Reading a nanobody interface, one replacement at a time

The target is a DUF1893 domain-containing protein from Haliovirga abyssi: MQDTMRILKNNEIIFRSRKKWIYPLFDAEIFIEKFNLNTEEIEIEDKIIGKAAAAFIIKMNVKKIYAHLLSELAKELLEKYNIEYKYDKIVKRINCKTEELFNKEDDVEKIVKILKERVKEN

The starting binder is a nanobody (VHH) of 118 residues: QVQLQESGGGLVQAGGSLRLSCAASGTDSNFLIMGWYRQAPGKERELVAGITTAGLTGYADSVKSRFTISRDNAKNTVYLQMNSLKPEDTAVYYCAAGDGFVEDDAYWGQGTQVTVSS

This is the structural model for those sequences.
């Protein structure tokens, strides 16, 4: 899959991105707003979902995800918020800075705030 | 190798109508999302309307109810019907296509001028 992230509605792809890290989810947030999507009717498919991505998806009020690679940290957060999920592979932690940074942080609002601040620093 | 060709711009009096067309061609030109942005002199480029292959549409608040976007997937062509045109709709209209429909990842046409006079 060349896409890093997709949005599906009724099993049809309605959005795709090849951007890396959290950037596809930022674009997805804008797309959802511009197209006035009901987030309970869509699924996010992503190559890699760590805890940071999971927090963002929860904040977007998306109820269904499919991760090709899921971290256990993300899985725990998704379960806490009753998000329907499936995955191909699971690992304890994804090897990236944000997985380490949010290792013990479960406050979704705080995680999303920090993520948005880190994007601005780039 | 992707090319977007706009047509249908021009000069029209306030209250009038125009229909813009944009045909996509070239390798891998079957985009999930096609639509229109516009840029008036001295202003930033702004989203006007977009449509997905599935027929999901989005509109800027300033054009909602006056503009209608449609798409012919077989022809890779997007249309913008612009009714009740106002002088503030005067801008260069750019066809855009992409899978996420974000400015920095989209393919762009060269633009077509729309001028709405009093």
């Amino acid at each position: 899959m060349q896409d890093t992230m997709r949005i599906l509605k009724n099993n049809e792809i309605i959005f795709r991105s090849r951007k890396k890290w959290i950037y596809p989810l930022f674009d997805a947030e804008i797309f959802i707003e511009k197209f006035n999507l009901n987030t309970e009717e869509i699924e996010i498919e992503d190559k890699i979902i760590g805890k940071a991505a999971a927090a963002f998806i929860i904040k977007m009020n998306v109820k269904k995800i499919y991760a090709h690679l899921l971290s256990e940290l993300a899985k725990e957060l998704l379960e806490k918020y009753n998000i329907e999920y499936k995955y191909d592979k699971i690992v304890k932690r994804i090897n990236c800075k944000t997985e380490e940074l949010f290792n013990k942080e479960d406050d979704v609002e705080k995680i999303v705030k920090i993520l948005k601040e880190r994007v601005k620093e780039n | 190798q992707v090319q977007l060709q706009e047509s249908g711009g021009g000069l029209v009096q306030a209250g009038g109508s125009l229909r813009l067309s944009c045909a996509a061609s070239g390798t891998d030109s079957n985009f999930l999302i096609m639509g229109w942005y516009r840029q008036a002199p001295g202003k930033e480029r702004e989203l006007v309307a977009g449509i997905t292959t599935a027929g999901l549409t989005g509109y800027a608040d300033s054009v909602k109810s006056r503009f209608t976007i449609s798409r012919d997937n077989a022809k890779n062509t997007v249309y913008l019907q612009m009714n009740s045109l106002k002088p503030e709709d005067t801008a260069v209209y750019y066809c855009a296509a992409g899978d996420g429909f974000v400015e920095d990842d989209a393919y762009w046409g060269q633009g077509t001028q729309v001028t709405v006079s009093s």

Residues are numbered sequentially along each chain, not by an antibody scheme. The site on the target has a strand portion, including Ile13, Ile14, Phe15, Arg16 and Ser17, and a helical portion bearing Asp27, Ile30, Phe31, Lys34 and Phe35. The target's Lys19 and Leu37 lie in loops.

At the start, the binder's CDR1 sets Leu32 against the strand and Ile33 against Phe31. Its framework Leu47 rests on Lys34, and Leu56 of CDR2 on Phe35 and Leu37. In CDR3, Asp99 holds the target's Arg16 by a salt bridge and a backbone hydrogen bond, Asp104 pairs with Lys19, and Val102 and Asp105 lie by Asp27.

Every structure and outcome here is computed, with no binding experiment behind it. Each trial makes a replacement in the binder and compares the result with the incumbent, the best design up to that point.

Problem: Is the Asp104 to Tyr variant predicted to bind the target more tightly than the incumbent?

Solution: No, predicted binding is essentially unchanged. In CDR3, Asp104 forms a salt bridge with the target's Lys19, whereas tyrosine makes hydrogen bonds to Lys19 and Asp27. The new polar contacts may roughly repay the lost charge pair. Asp104 stays.

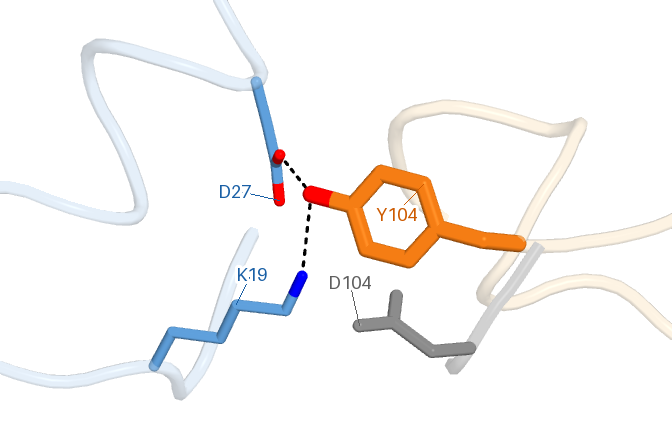
Asp104 to Tyr is shown beside the target's Lys19 and Asp27, with the old side chain gray, the new one orange and the target's residues blue. Only one of the repeated predictions is pictured each time, with dashes for its possible hydrogen bonds; the description keeps to bonds found in a majority of the models.

Problem: Can you tell whether Leu32 to Tyr improves the binder's predicted affinity?

Solution: It does not; predicted affinity drops steeply. Leu32, in CDR1, lies against the target's Ile13, Phe15 and Arg16. With tyrosine, no reliable binding arrangement emerges, so there are no new contacts to read. A larger ring with a polar tip may fit poorly where leucine meets the strand. Leucine is retained.

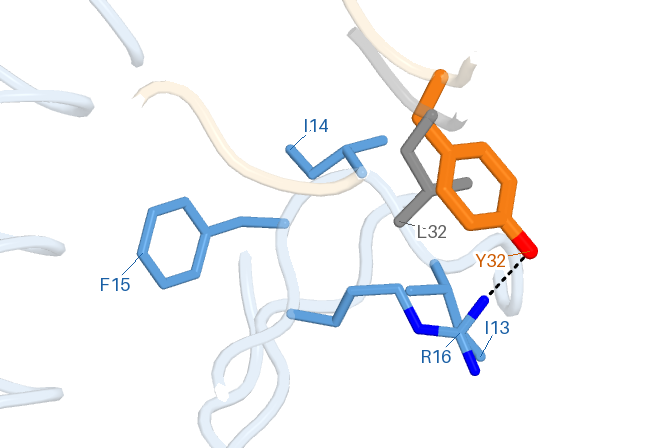
Leu32 to Tyr is shown with the target's Ile13, Ile14, Phe15 and Arg16.

Problem: Is the effect of Val102 to Ala on computed affinity positive, negative, or null?

Solution: Strongly positive. Both side chains touch the target's Asp27, so the telling changes lie elsewhere. The neighboring CDR3 residue, Phe101, gains packing against the target's Phe15, Ile30 and Phe31, while the binder's Leu56 loses contact with Phe35. The smaller alanine plausibly lets the loop settle with its aromatic ring on this hydrophobic patch. The Ala102 variant becomes the incumbent.

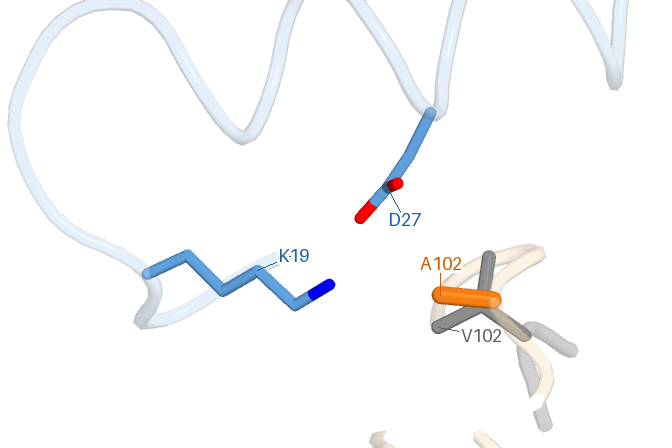
Val102 to Ala is shown with the target's Lys19 and Asp27.

Problem: Good or bad for predicted binding: Phe101 to Met?

Solution: Bad. From CDR3, Phe101 spans the target's Phe15, Ile30, Phe31, Lys34 and Phe35. Methionine keeps Phe15, Ile30 and Phe31 but not Lys34 or Phe35, and the backbone hydrogen bond from the binder's Gly100 to the target's Arg16 disappears. A flexible chain, though hydrophobic, seems a poor substitute for a flat ring here. Phe101 remains.

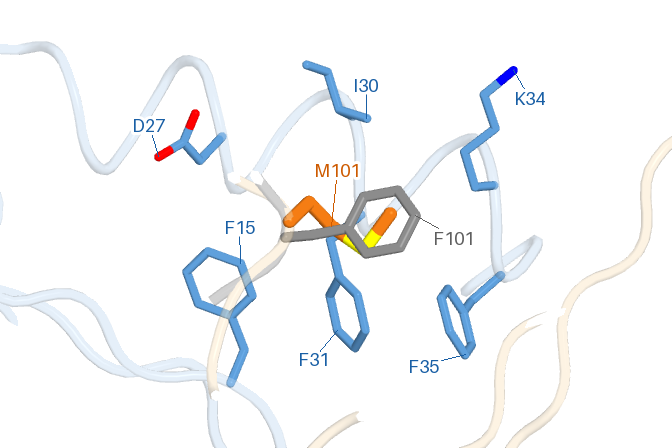
Phe101 to Met is shown among the target's Phe15, Ile30, Phe31, Lys34 and Phe35.

Problem: Can Leu56 to Asn be regarded as beneficial for modelled engagement of the target?

Solution: No, it is highly detrimental. In the incumbent, this CDR2 leucine leans on the target's Ile14, while asparagine meets Leu37 instead. Both partners are hydrocarbon side chains that offer an amide no hydrogen bond, which may account for some of the loss. The replacement is discarded.

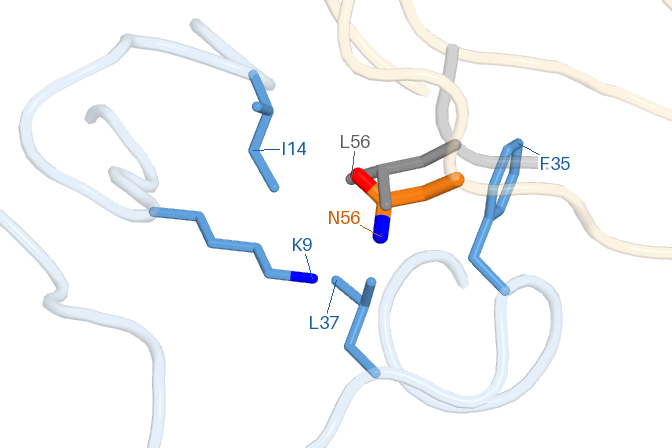
Leu56 to Asn is shown with the target's Lys9, Ile14, Phe35 and Leu37.

Problem: Does Gly50 to Phe give better predicted affinity than the incumbent has?

Solution: No, much poorer predicted affinity. Gly50, in CDR2, only grazes the target's Phe35, and the phenylalanine variant yields no trustworthy model of the complex. Glycine has no side chain to accommodate, so a full ring may crowd the target's helix or the binder's own loops. Gly50 is kept.

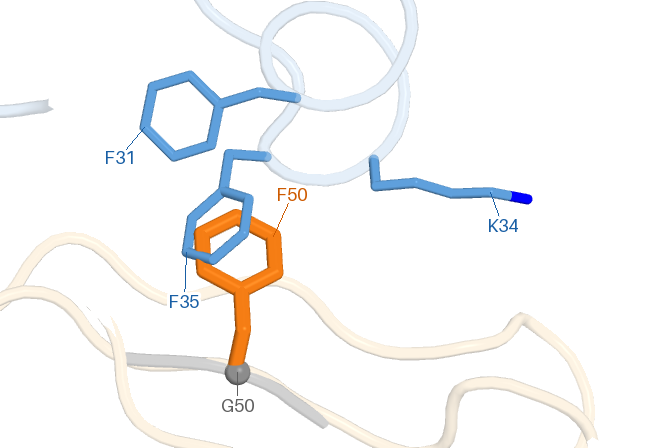
Gly50 to Phe is shown with the variant laid onto the earlier design's pose, near the target's Phe31, Lys34 and Phe35.

Problem: Is the Ile51 to Leu variant expected to bind more tightly than the incumbent?

Solution: No, expected binding is essentially unchanged. Either residue at this CDR2 position makes only glancing contact with the target's Phe35. Exchanging hydrophobic side chains of equal size probably alters little that the target meets. The incumbent stands.

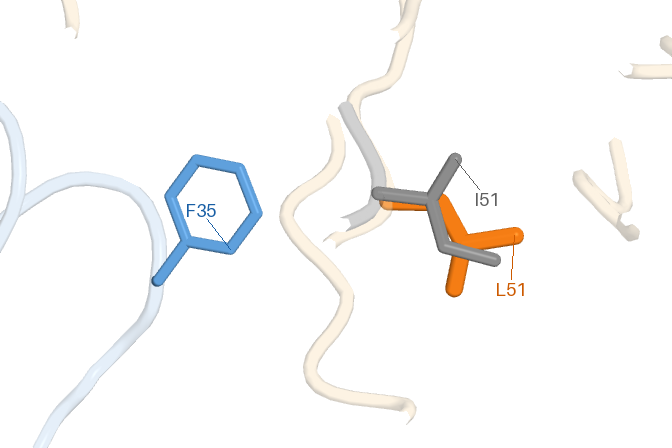
Ile51 to Leu is shown near the target's Phe35.

Problem: Would you say that Gly58 to Ser improves computed affinity for the target?

Solution: Yes, computed affinity improves. Gly58, in CDR2, scarcely reaches the target's Lys34 and Phe35. Serine forms a hydrogen bond to the backbone of Lys34 and rests against Phe35. A short side chain with a hydroxyl appears well suited to closing this gap at the helix. Ser58 joins Ala102 in the incumbent.

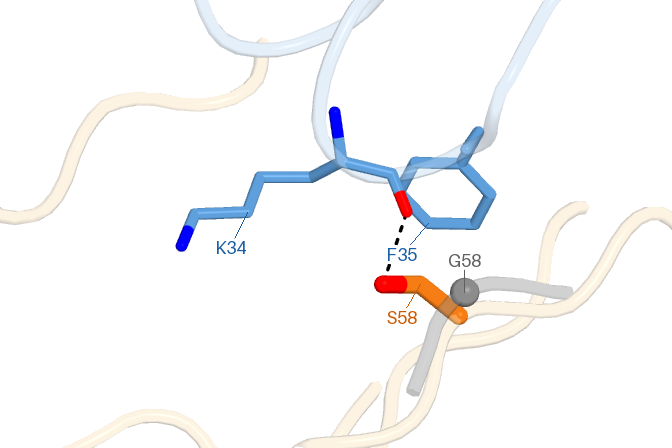
Gly58 to Ser is shown with the target's Lys34 and Phe35.

Problem: Is the effect of Leu32 to Asp on predicted affinity positive, negative, or null?

Solution: Strongly negative. The CDR1 leucine here contacts the target's Phe15 and Arg16, and with aspartate the complex has no dependable predicted arrangement. A charge pair with Arg16 might seem possible, but aspartate gives up leucine's hydrophobic surface. Taken with tyrosine, this suggests that the strand favors a nonpolar partner of moderate size. Leu32 stays.

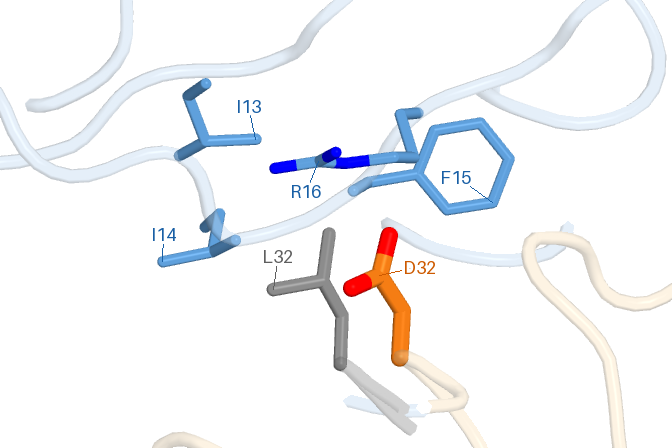
Leu32 to Asp is shown with the target's Ile13, Ile14, Phe15 and Arg16.

Problem: Good or bad for modelled binding: Gly100 to Asp?

Solution: Good. Gly100, in CDR3, makes a backbone hydrogen bond with the target's Arg16. Aspartate gives this up and lies against Phe15 and Ser17, while the binder's Leu32 regains contact with the target's Ile13. There are apparent costs too: the new negative charge sits near the target's Asp27, and the binder's Asp99 loses its salt bridge to Arg16. Closer packing along the strand may outweigh these, though the contacts do not settle the matter. Asp100 is carried forward with Ser58 and Ala102.

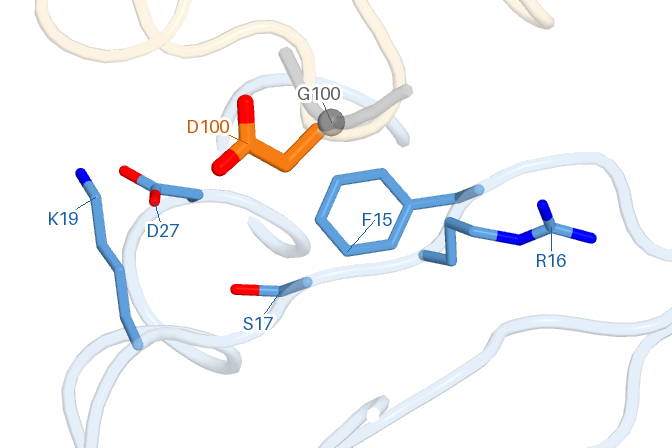
Gly100 to Asp is shown with the target's Phe15, Arg16, Ser17, Lys19 and Asp27.

Problem: Can Phe101 to Val be considered beneficial for predicted engagement of the target?

Solution: No, it is severely detrimental. The incumbent's ring covers the target's Ile30, Phe31, Lys34 and Phe35. Valine keeps Ile30 and Phe31 and touches Asp27, but loses Lys34 and Phe35, and the binder's Asp100 parts from the target's Ser17. As with methionine, a side chain without the ring seems unable to span the helical face. Phe101 is retained.

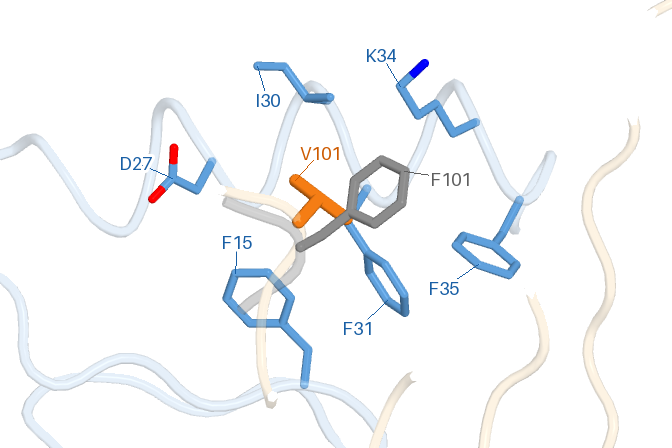
Phe101 to Val is shown with the target's Asp27, Ile30, Phe31, Lys34 and Phe35.

Problem: Does Asp100 to Glu give the binder better computed affinity than the incumbent has?

Solution: No, far poorer computed affinity. Like aspartate, glutamate touches the target's Phe15 and Ser17 and sits near Asp27. It even adds a hydrogen bond to Ser17, but the binder's Leu32 loses contact with Ile13. The longer side chain may shift the binder along the strand, although so small a change in contacts hardly explains so large a loss. Asp100 remains.

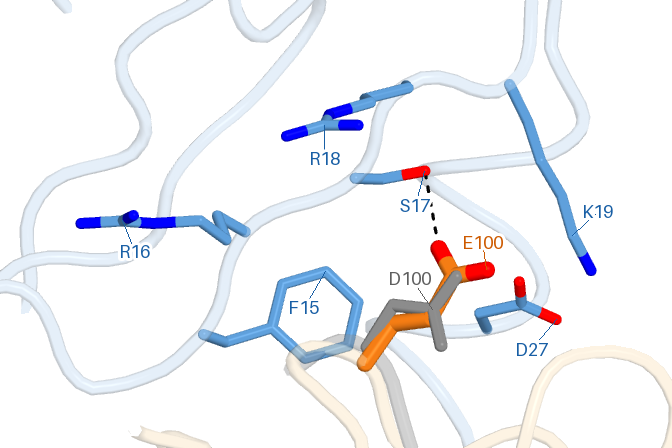
Asp100 to Glu is shown with the target's Phe15, Arg16, Ser17 and Asp27.

Problem: In the prediction, does the Phe101 to Gly variant bind more tightly than the incumbent?

Solution: No; predicted binding is weaker. The ring's packing on the target's Ile30, Phe31, Lys34 and Phe35 gives way to a hydrogen bond from the glycine backbone to Lys34. The binder's Asp100 loses Ser17, but its Ile33 gains contact with Phe35 and its Leu47 with Lys34. This partial compensation may be why removing the side chain costs less than shrinking it to valine. The incumbent is unchanged.

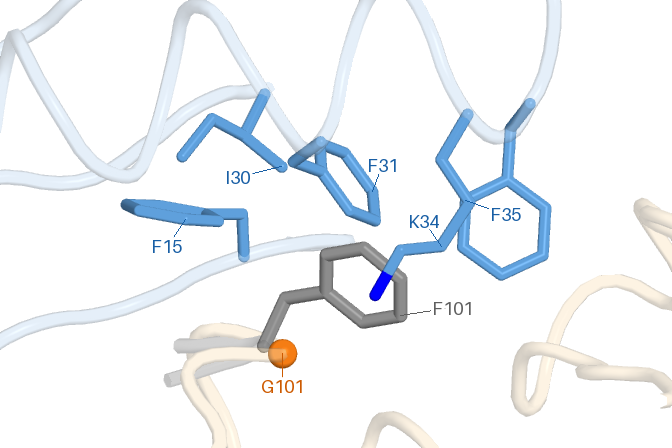
Phe101 to Gly is shown with the target's Ile30, Phe31, Lys34 and Phe35.

Problem: Can you tell whether Phe101 to Tyr improves modelled affinity?

Solution: It does not; modelled affinity drops. Tyrosine meets the same target residues as phenylalanine, namely Ile30, Phe31, Lys34 and Phe35, so the contacts do not explain the difference. One possibility is that its hydroxyl is awkward in these largely nonpolar surroundings. Phenylalanine keeps its place.

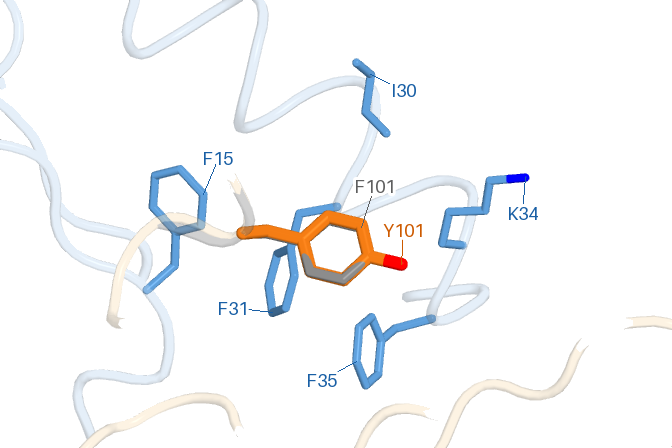
Phe101 to Tyr is shown with the target's Ile30, Phe31, Lys34 and Phe35.

Problem: Is the effect of Leu56 to Trp on expected affinity positive, negative, or null?

Solution: Strongly negative. In this incumbent, the CDR2 leucine only brushes the target's Lys9, Ile14, Phe35 and Leu37. Tryptophan presses on Lys9 and Leu37, yet firmer contact brings no benefit. Since asparagine also fares badly, the position may need both leucine's modest size and its nonpolar character. Leu56 stays.

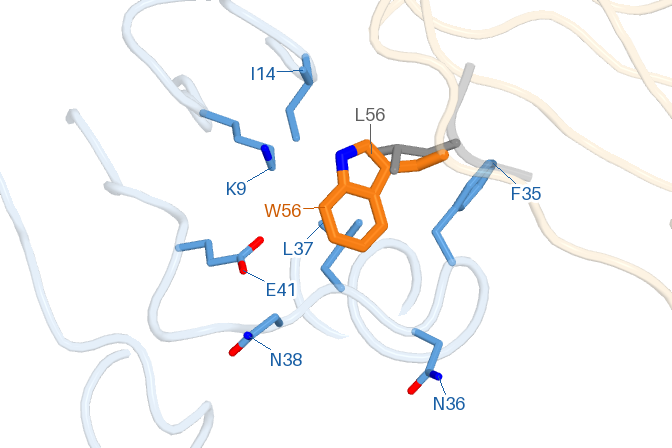
Leu56 to Trp is shown with the target's Lys9, Ile14, Phe35 and Leu37.

Problem: Good or bad for predicted binding: Ile51 to Val?

Solution: Neither good nor bad. Valine, like isoleucine, skims the target's Phe35. As with leucine earlier, a conservative change at this lightly engaged CDR2 position seems to matter little. Ile51 is kept.

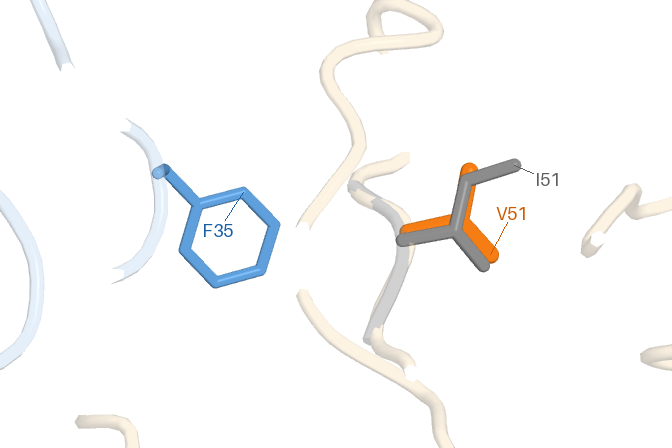
Ile51 to Val is shown near the target's Phe35.

The best design overall carries Gly58 to Ser, Gly100 to Asp and Val102 to Ala. It is predicted to bind far better than the starting nanobody, and its interface is modelled with confidence.

Its sequence is: QVQLQESGGGLVQAGGSLRLSCAASGTDSNFLIMGWYRQAPGKERELVAGITTAGLTSYADSVKSRFTISRDNAKNTVYLQMNSLKPEDTAVYYCAAGDDFAEDDAYWGQGTQVTVSS

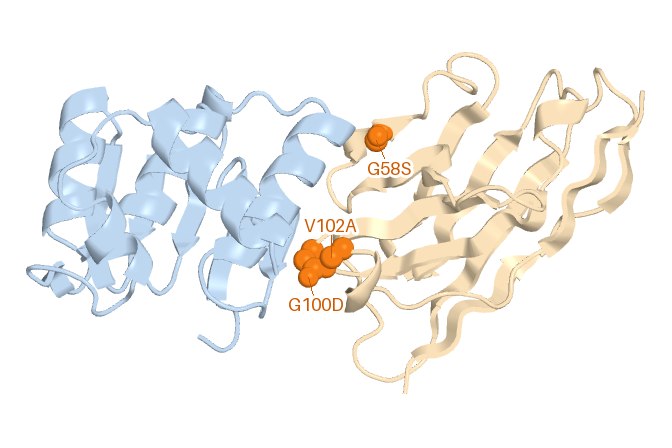
The whole final complex is shown with the target pale blue, the binder pale orange and the side chains that differ from the start as orange spheres.

The predictions favor a binder that grips the target's strand and helix together. On the strand, they favor leucine at binder position 32, lying across Ile13 to Arg16, and a short aspartate at 100 against Phe15 and Ser17, despite the nearby Asp27. The binder's Asp99 adds a backbone hydrogen bond to Arg16, though it is never varied.

On the helix, they favor phenylalanine at binder position 101, covering Ile30, Phe31, Lys34 and Phe35, with a small alanine beside it at 102. Serine at 58 supplies a hydrogen bond to the backbone of Lys34. The binder's Ile33 and Thr52, also untested, add packing on Phe31, and Thr52 on Phe35 as well. Position 51 tolerates leucine or valine, and position 104 can trade its salt bridge with Lys19 for tyrosine's hydrogen bonds.

The predictions disfavor tyrosine or aspartate at 32, phenylalanine in place of Gly50, asparagine or tryptophan in place of Leu56, glutamate at 100, and every alternative tried at 101. Side-chain fit appears to matter more to this target than added bulk or an extra hydrogen bond alone.